# Nanobody interface with a Streptococcus canis DUF6287 protein

A tyrosine on a loop, close to strands bearing valine and isoleucine, is the landmark of this site on the DUF6287 domain-containing protein of Streptococcus canis. All structures and binding outcomes here come from computation, and none has been measured.

Target sequence: MDLESIKQGNFSSISGTWRRARDGSTLVFDNQGLTDQSLELSISIVDGNVIGSLKQNDSMTGGSIVVFLPAGVSHPYATNEAPDKSDQTKERIWSGNGIAYDDSDFYYKVGN

Starting nanobody: EVQLVESGGGLVQAGGSLRLSCVASGITISGAIMAWYRQPPGNERDWVATILEETTNYADSVKGRFTVSRDNAKNTLYLQMNSLEPEDTATYYCWDFGRKIWGQGTLVTVSS

A model of the two together, with the target as the first chain:
């Protein structure tokens, strides 16, 4: 996972399918971003972190915050009260709107 | 000294409106990820809304009724609450994700 490339709009380092256990949903990336054209992903730099905003293209409301997490990197917004419970030995993508960081809230890369 | 201070809570009839304010001091909220949470009596804090730059996200229970916004010149986060229901009764807190700080809370009571 190459955060500098993602910051510049190059998603090659995360290309493939990512799955979240909570609901079985997937994110599929190619080198240009999400392949699902019903979704819109915007990238920002917040507090030195690469942060995404993910929403449906035909919706002006709703969506989620997205965080791209290299292996060995804890969720930047985790606290002692709401710790990062994911498998931090792996690359993960977190998507959510709350302060709960349970393993089931994280996308893990599956197949390619 | 770094503080977030909520205000604007009170007693309101169902169907009514309130605007909550969260004034930040000792920090700037421009460019920060900010959120509103609420804690109903005897329950845990629930996520209400998040703002990242111009992008806003809402819990399903408040979508279409609540609007989060910020005034960077006043260093203030707002929550406009319309069409209030008794289920909206809670102490409302603002949260700064990067600084990992809560405000003191402001109580909203919605009577039927």
């Amino acid at each position: 996972m190459d955060l500098e490339s993602i910051k510049q709009g190059n998603f090659s380092s995360i290309s493939g399918t990512w799955r979240r256990a909570r609901d079985g949903s997937t994110l599929v990336f190619d080198n240009q971003g999400l392949t699902d054209q019903s979704l819109e992903l915007s990238i920002s730099i917040v507090d030195g972190n690469v942060i995404g905003s993910l929403k449906q293209n035909d919706s002006m409301t709703g969506g989620s915050i997205v965080v791209f997490l290299p292996a060995g990197v804890s969720h930047p917004y985790a606290t002692n009260e709401a710790p990062d419970k994911s498998d931090q030995t792996k690359e993960r993508i977190w998507s959510g709107n709350g302060i709960a960081y349970d393993d089931s809230d994280f996308y893990y890369k599956v197949g390619n | 000294e770094v503080q977030l201070v909520e205000s604007g809570g009170g007693l309101v009839q169902a169907g009514g409106s309130l605007r909550l304010s969260c004034v930040a001091s000792g920090i700037t909220i421009s460019g920060a990820i900010m959120a509103w949470y609420r804690q109903p009596p005897g329950n845990e804090r629930d996520w209400v809304a998040t703002i990242l730059e111009e992008t806003t996200n809402y819990a399903d229970s408040v979508k279409g009724r609540f609007t989060v916004s910020r005034d960077n010149a006043k260093n203030t986060l707002y929550l406009q609450m319309n069409s209030l229901e008794p289920e909206d009764t809670a102490t409302y807190y603002c949260w700064d994700f990067g600084r990992k700080i809560w405000g003191q809370g402001t109580l909203v009571t919605v009577s039927s």

Numbering runs sequentially along each chain and follows no antibody scheme. Each design is built from and compared with the reference, the best design so far, which is initially the starting nanobody.

## The CDR loops around target Val46 and Tyr77

With aspartate in place of Gly31 in CDR1, predicted binding is about the same. Both residues only graze target Val46, so the added charge seems to find no partner. The change is not kept.

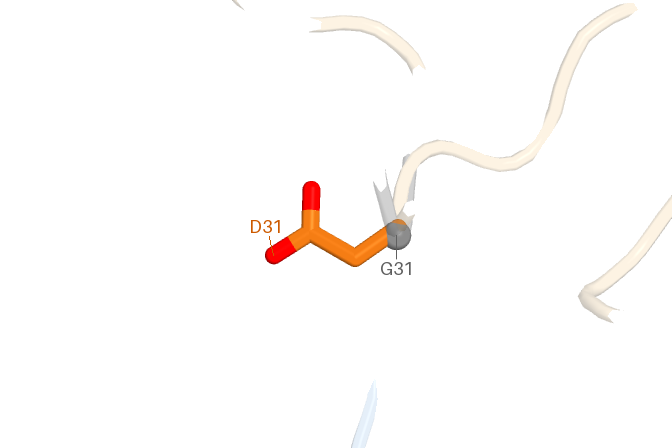
Aspartate (orange) in place of Gly31 (gray), with no target residue (blue in the close-ups) near enough to draw. Throughout, dashed lines are the polar contacts of just the one model drawn; some don't hold up in repeat predictions, and the text doesn't count them.

Leucine in place of Glu53 in CDR2, together with valine in place of Phe97 in CDR3, sends computed binding down sharply. In the reference, Glu53 brushes target Ser44 and Phe97 rests against target Tyr77. The new design cannot be placed reliably on the target. Losing an aromatic pairing is a plausible cause, but the two changes cannot be separated.

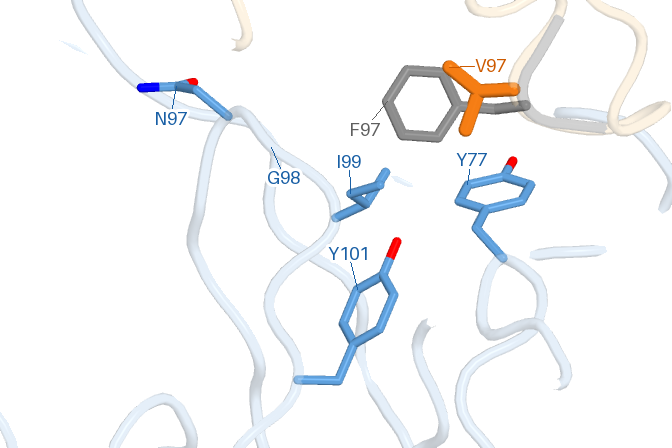
Valine in place of Phe97, with target Tyr77, Asn97, Ile99 and Tyr101.

A design with lysine in place of Asn57 in CDR2 and arginine in place of Lys100 in CDR3 is expected to be a much weaker binder. Asn57 hydrogen-bonds to the backbone of target Gly63. Lys100 bonds to the backbone of target Pro76 and Ala78 while lying along target Tyr77 and Thr79. Larger side chains may fit these backbone sites poorly, though there is no dependable model of the new complex to check.

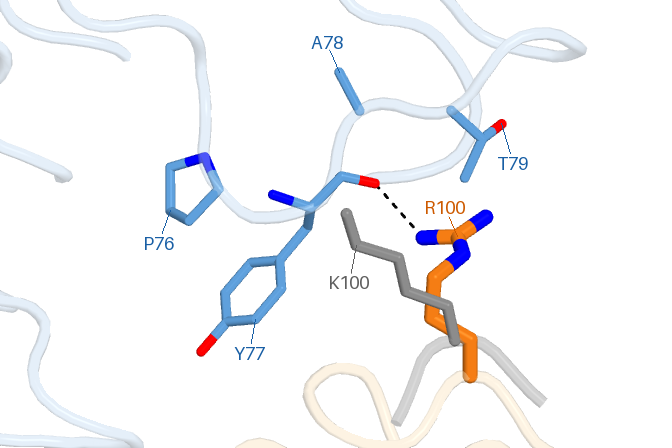
Arginine in place of Lys100, with target Pro76, Tyr77, Ala78 and Thr79.

With serine in place of Ala32 in CDR1 and isoleucine in place of Leu52 in CDR2, predicted binding is stronger. Ala32 has no stable contact, whereas Ser32 just reaches target Val46. Leu52 touches target Val46 and Ile65, and Ile52 retains only Ile65.

The clearer gains lie elsewhere: binder Ile33 meets target Ile51, binder Phe97 meets target Ile65, and the backbone of binder Thr56 hydrogen-bonds to target Lys55. The pair may help the loops settle against the strands, although neither change can be credited alone. This design becomes the reference.

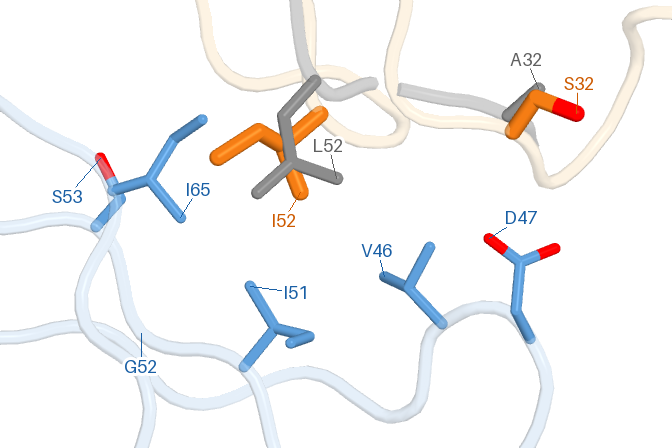
Isoleucine in place of Leu52 and serine in place of Ala32, with target Val46, Asp47, Ile51 and Ile65.

## CDR1 and CDR3 near target Asp47 and Tyr77

Serine in place of Gly31 leaves computed binding essentially level. Glycine lightly touches target Val46 and Asp47, and serine only Val46. Such faint contacts appear to matter little, and the reference stands.

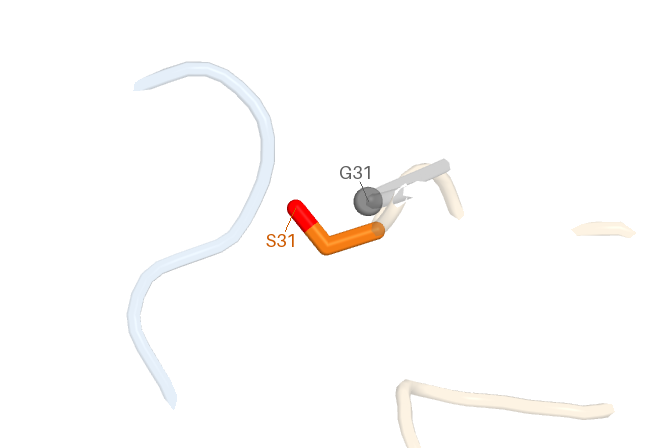
Serine in place of Gly31, with no target residue close enough to show.

Combining serine in place of Gly31 with proline in place of Gly98 in CDR3 is predicted to destabilize the complex. Ser31 again grazes target Val46. Gly98 skims target Asp47 and Tyr77, while Pro98 presses on that tyrosine and binder Arg99 gains a salt bridge to the aspartate. These added contacts do not explain the loss. Since the serine alone is neutral, proline is the likelier cause, perhaps because it restricts the CDR3 backbone.

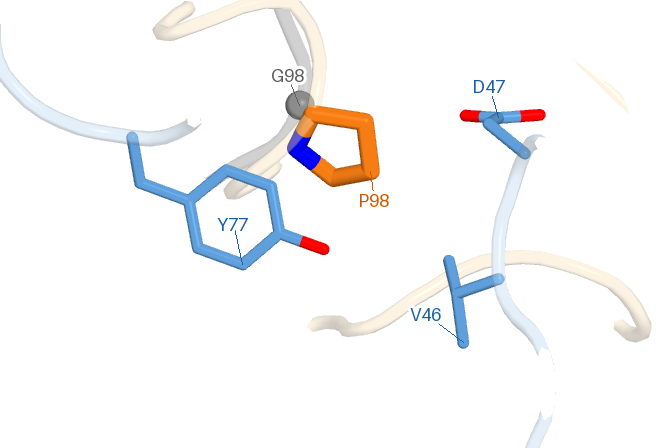
Proline in place of Gly98, with target Val46, Asp47 and Tyr77.

With tyrosine in place of Ile33 in CDR1 and leucine in place of Phe97, predicted binding is far weaker. Both positions still touch target Tyr77, but Tyr33 trades target Val46 and Ile51 for Ile65, and Leu97 lacks the phenylalanine's reach to target Ile65 and Ile99.

Binder Ile52 picks up target Val46 and Ile51, yet binder Tyr37, Thr50 and Trp95 lose their contacts with target Asn97, Ile65 and Ile99, respectively. Moving bulk from one side of this hydrophobic cluster to the other seems to unsettle the wider interface.

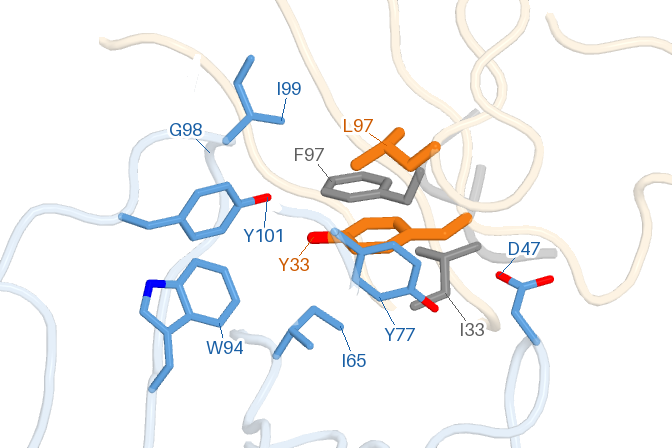
Tyrosine in place of Ile33 and leucine in place of Phe97, with target Ile65, Tyr77 and Ile99.

## CDR2 and the target stretch from Ser53 to Ile65

Glycine in place of Ala59 in CDR2 makes no real difference to predicted binding. Neither residue has a lasting contact with the target, and alanine stays.

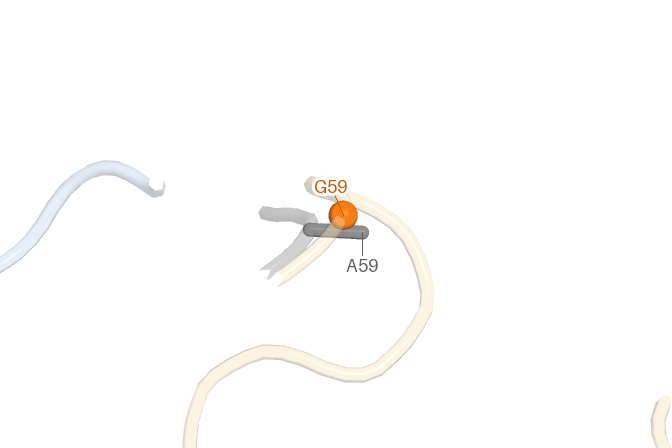
Glycine in place of Ala59, with no target residue within drawing range.

Phenylalanine in place of Asn57 is predicted to stabilize the complex. In the current reference, asparagine hydrogen-bonds to target Ser53 and touches target Gly63. The ring gives up that bond but spreads across target Ser53, Lys55, Gly63, Ser64 and Ile65. Glycine and serine leave the backbone accessible, so a broad, flat side chain probably gains more here than a small polar one. Phe57 is carried forward in the new reference.

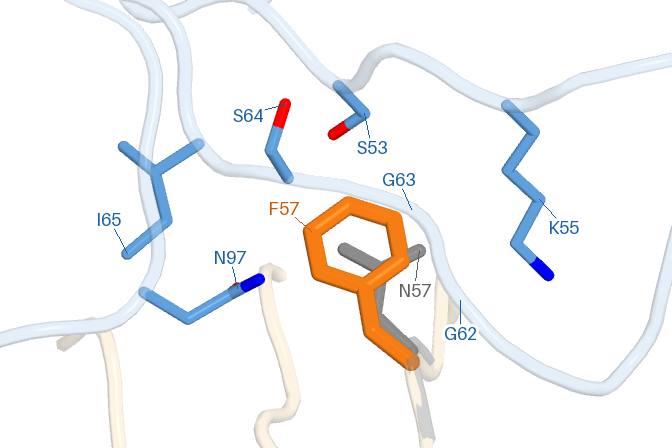
Phenylalanine in place of Asn57, with target Ser53, Lys55, Gly63, Ser64 and Ile65.

With proline in place of Phe57, computed binding goes down. Proline sits against target Gly62, Gly63 and Asn97, leaving most of the ring's former patch. Hydrogen bonds rearrange too: binder Thr56 loses target Lys55, binder Tyr58 shifts from target Gly62 to Thr61, and binder Tyr37 moves from target Asn97 to Ile99. This suggests an altered backbone fit as well as lost packing.

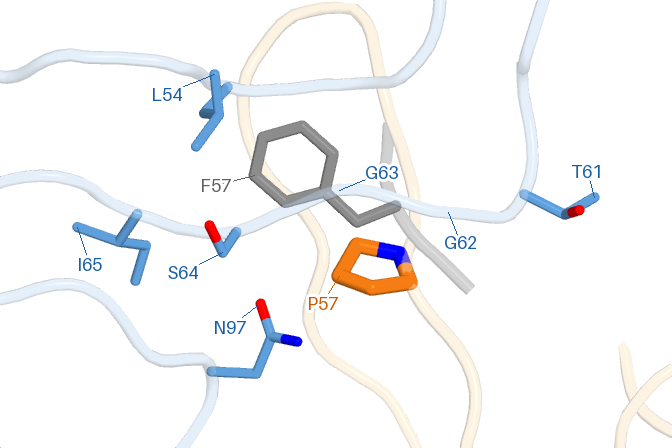
Proline in place of Phe57, with target Thr61, Gly62, Gly63 and Asn97.

## The aromatic contacts and their neighbors

On the reference carrying Phe57, serine in place of Gly31 leaves predicted binding about where it is. Serine skims target Val46 and Asp47 just as glycine does, and is not adopted.

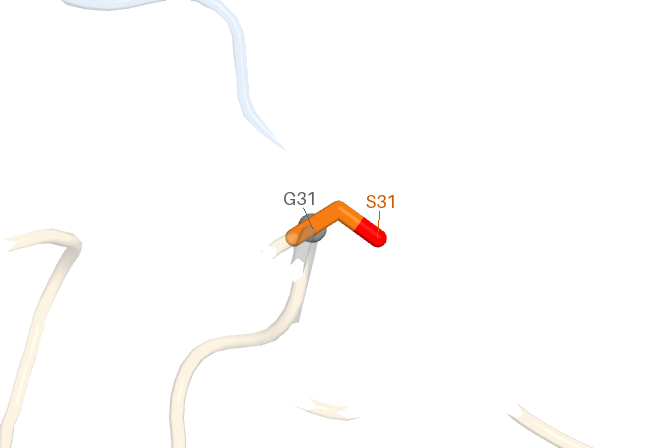
Serine in place of Gly31, with no target residue near enough to appear.

Tyrosine in place of Phe57 plus tryptophan in place of Phe97 is predicted to destabilize the complex greatly. Tyr57 adds a hydrogen bond to target Ser53 but loses target Ser64 and Ile65. Trp97 keeps target Ile65 and Tyr77 while exchanging target Ile99 for Trp94 and Asn97, and binder Thr50 comes away from target Ile65. Both replacements are aromatic, so exact size and shape seem to matter at one or both positions.

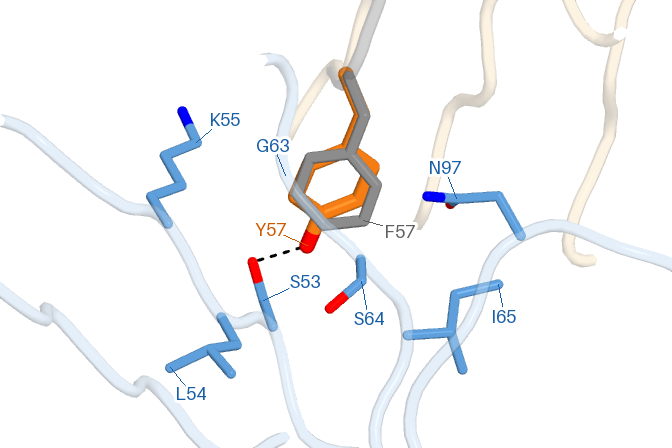
Tyrosine in place of Phe57, with target Ser53, Lys55, Gly63 and Ile65.

The design with glutamine in place of Ser32 and arginine in place of Gly98 is expected to be a weaker binder. Ser32 grazes target Val46 and Asp47, and Gln32 only the valine. Arg98 replaces glycine's faint contacts with packing and a salt bridge at target Asp47. That apparent gain does not account for the outcome, and either change could be responsible.

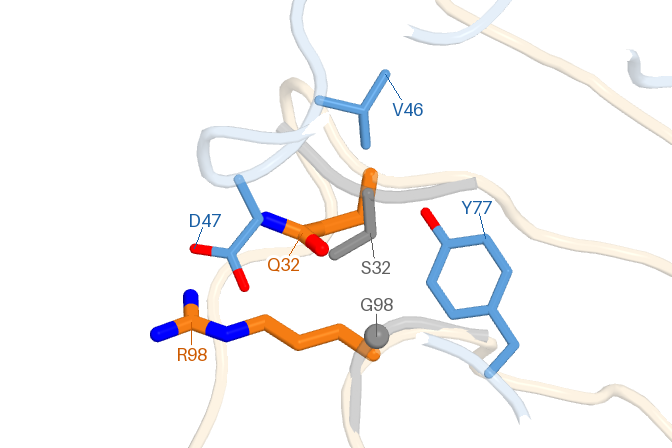
Arginine in place of Gly98 and glutamine in place of Ser32, with target Val46, Asp47 and Tyr77.

With asparagine in place of Lys100, computed binding drops steeply. Lysine lays its long chain along target Tyr77 and Thr79 and bonds to the backbone of target Pro76 and Ala78. Asparagine, probably too short for this, lies against target Ile99 instead, while binder Phe97 and Trp102 lose that residue. New contacts between binder Glu53 and target Ser44 do not compensate.

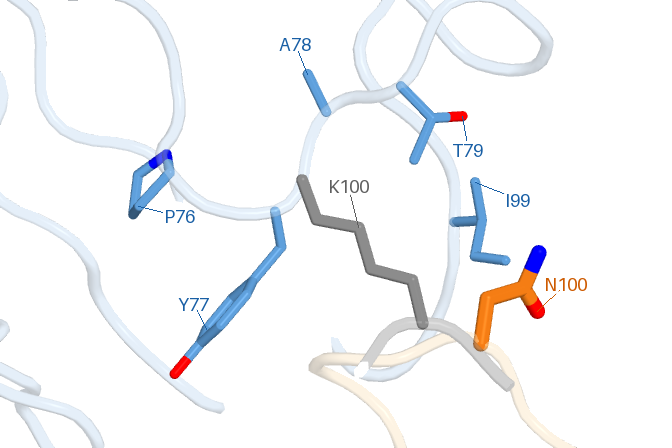
Asparagine in place of Lys100, with target Pro76, Tyr77, Ala78, Thr79 and Ile99.

Lysine in place of Phe57 makes predicted binding weaker. It hydrogen-bonds to target Ser53 and the backbone of target Leu54, but lacks the ring's packing against target Lys55 and Ile65. Binder Thr56 also loses its bond to target Lys55. Polar bonds appear to be a poor exchange for the ring's coverage.

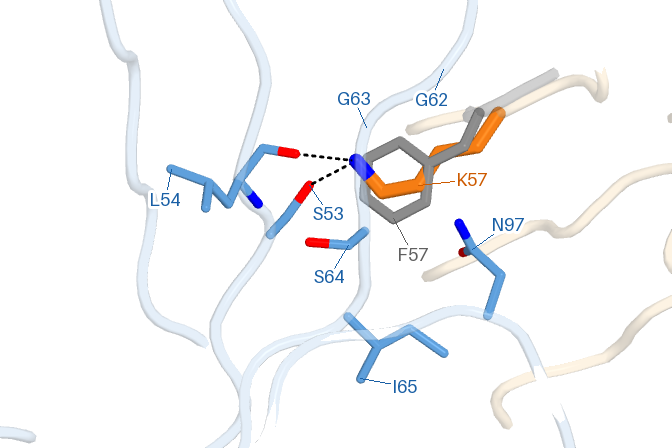
Lysine in place of Phe57, with target Ser53, Leu54, Gly63 and Ser64.

With lysine in place of Gly98, computed binding falls. Where glycine only brushes target Asp47 and Tyr77, lysine lies against the aspartate and forms a salt bridge, so the contacts alone give no reason for the loss. Designs with proline, arginine and lysine here all fare worse, which suggests that the loop depends on glycine's small size or backbone freedom.

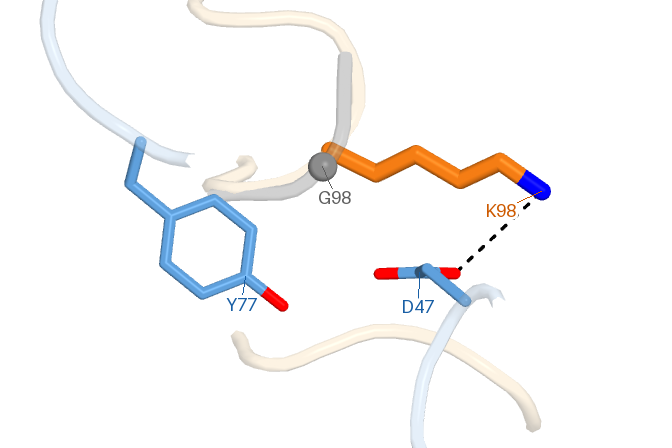
Lysine in place of Gly98, with target Asp47 and Tyr77.

Serine in place of Thr55 in CDR2, paired with asparagine in place of Phe57, is expected to give a weaker binder. Thr55 has only glancing contact with target Ser53 and Lys55, and both new residues hydrogen-bond to that serine. Packing at position 57, however, shrinks to target Gly63. The earlier direct comparison of asparagine and phenylalanine points to the missing ring as the likely cause.

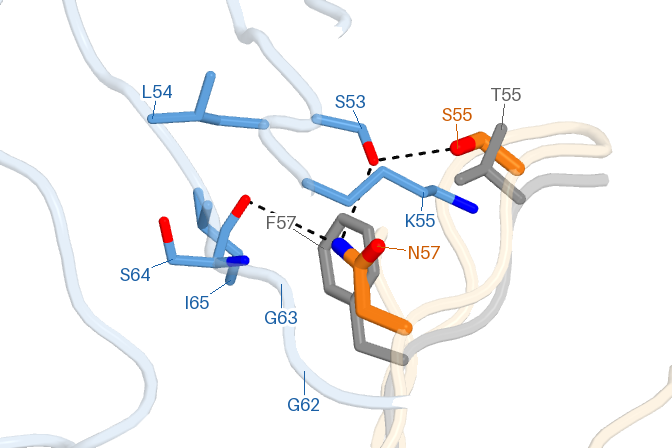
Asparagine in place of Phe57 and serine in place of Thr55, with target Ser53, Lys55, Gly63 and Ile65.

## CDR1 beside target Val46 and Asp47

With methionine in place of Gly31, computed binding holds roughly steady. The long hydrophobic side chain makes only the same passing contact with target Val46 and Asp47, and the reference is retained.

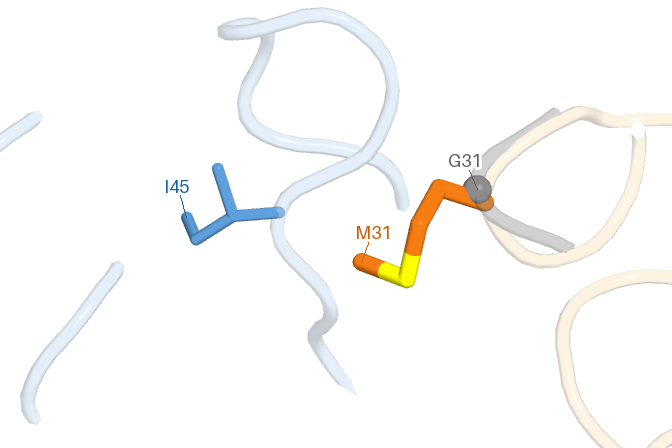
Methionine in place of Gly31, with target Ile45.

Aspartate in place of Gly31, now on the current reference, is predicted neither to stabilize nor to destabilize the complex appreciably. Like glycine, it merely skirts target Val46 and Asp47, as would fit a position at the rim of the interface. Glycine stays.

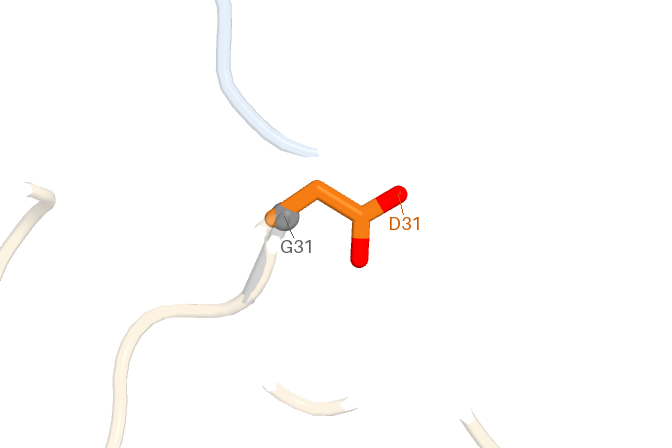
Aspartate in place of Gly31, with no target residue close enough to include.

## The whole interface

The best design has serine in place of Ala32, isoleucine in place of Leu52 and phenylalanine in place of Asn57. Its predicted binding is far stronger than that of the starting nanobody, and its interface is modelled with moderate confidence.

Final nanobody: EVQLVESGGGLVQAGGSLRLSCVASGITISGSIMAWYRQPPGNERDWVATIIEETTFYADSVKGRFTVSRDNAKNTLYLQMNSLEPEDTATYYCWDFGRKIWGQGTLVTVSS

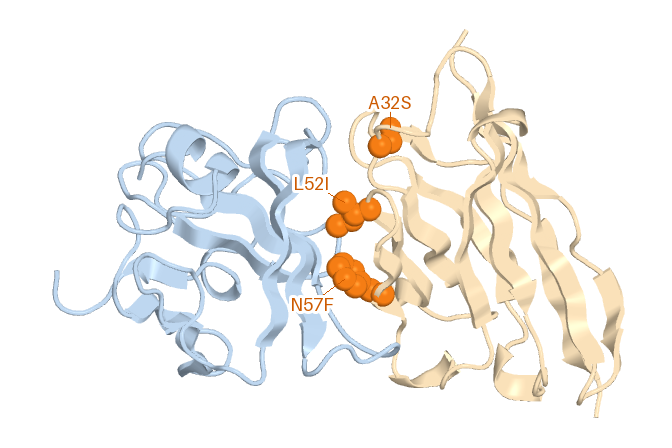
The final complex, with the target pale blue, the binder pale orange and the side chains that differ from the start as orange spheres.

The predictions favor a closely fitted hydrophobic center, with binder Ile33 and Phe97 together covering target Val46, Ile65, Tyr77 and Ile99. Every design that alters either fares much worse, though always with a second change present. Around them, binder Tyr37, Trp47, Trp95 and Trp102 hold the target loop bearing Asn97 and Ile99. Binder Thr56 and Tyr58 add backbone hydrogen bonds, and binder Arg99 pairs with target Asp47.

Single changes give the clearest preferences on the binder: phenylalanine at 57 to cover the patch around target Gly63, lysine at 100 to reach the backbone beside target Tyr77, and glycine at 98. Binder Ser32 and Ile52 are favored as a pair, while positions 31 and 59 are indifferent to the residues tried. The predictions argue against resizing the central hydrophobic side chains, shortening Lys100, trading the Phe57 ring for hydrogen bonds or a proline, and giving up Gly98 for a salt bridge.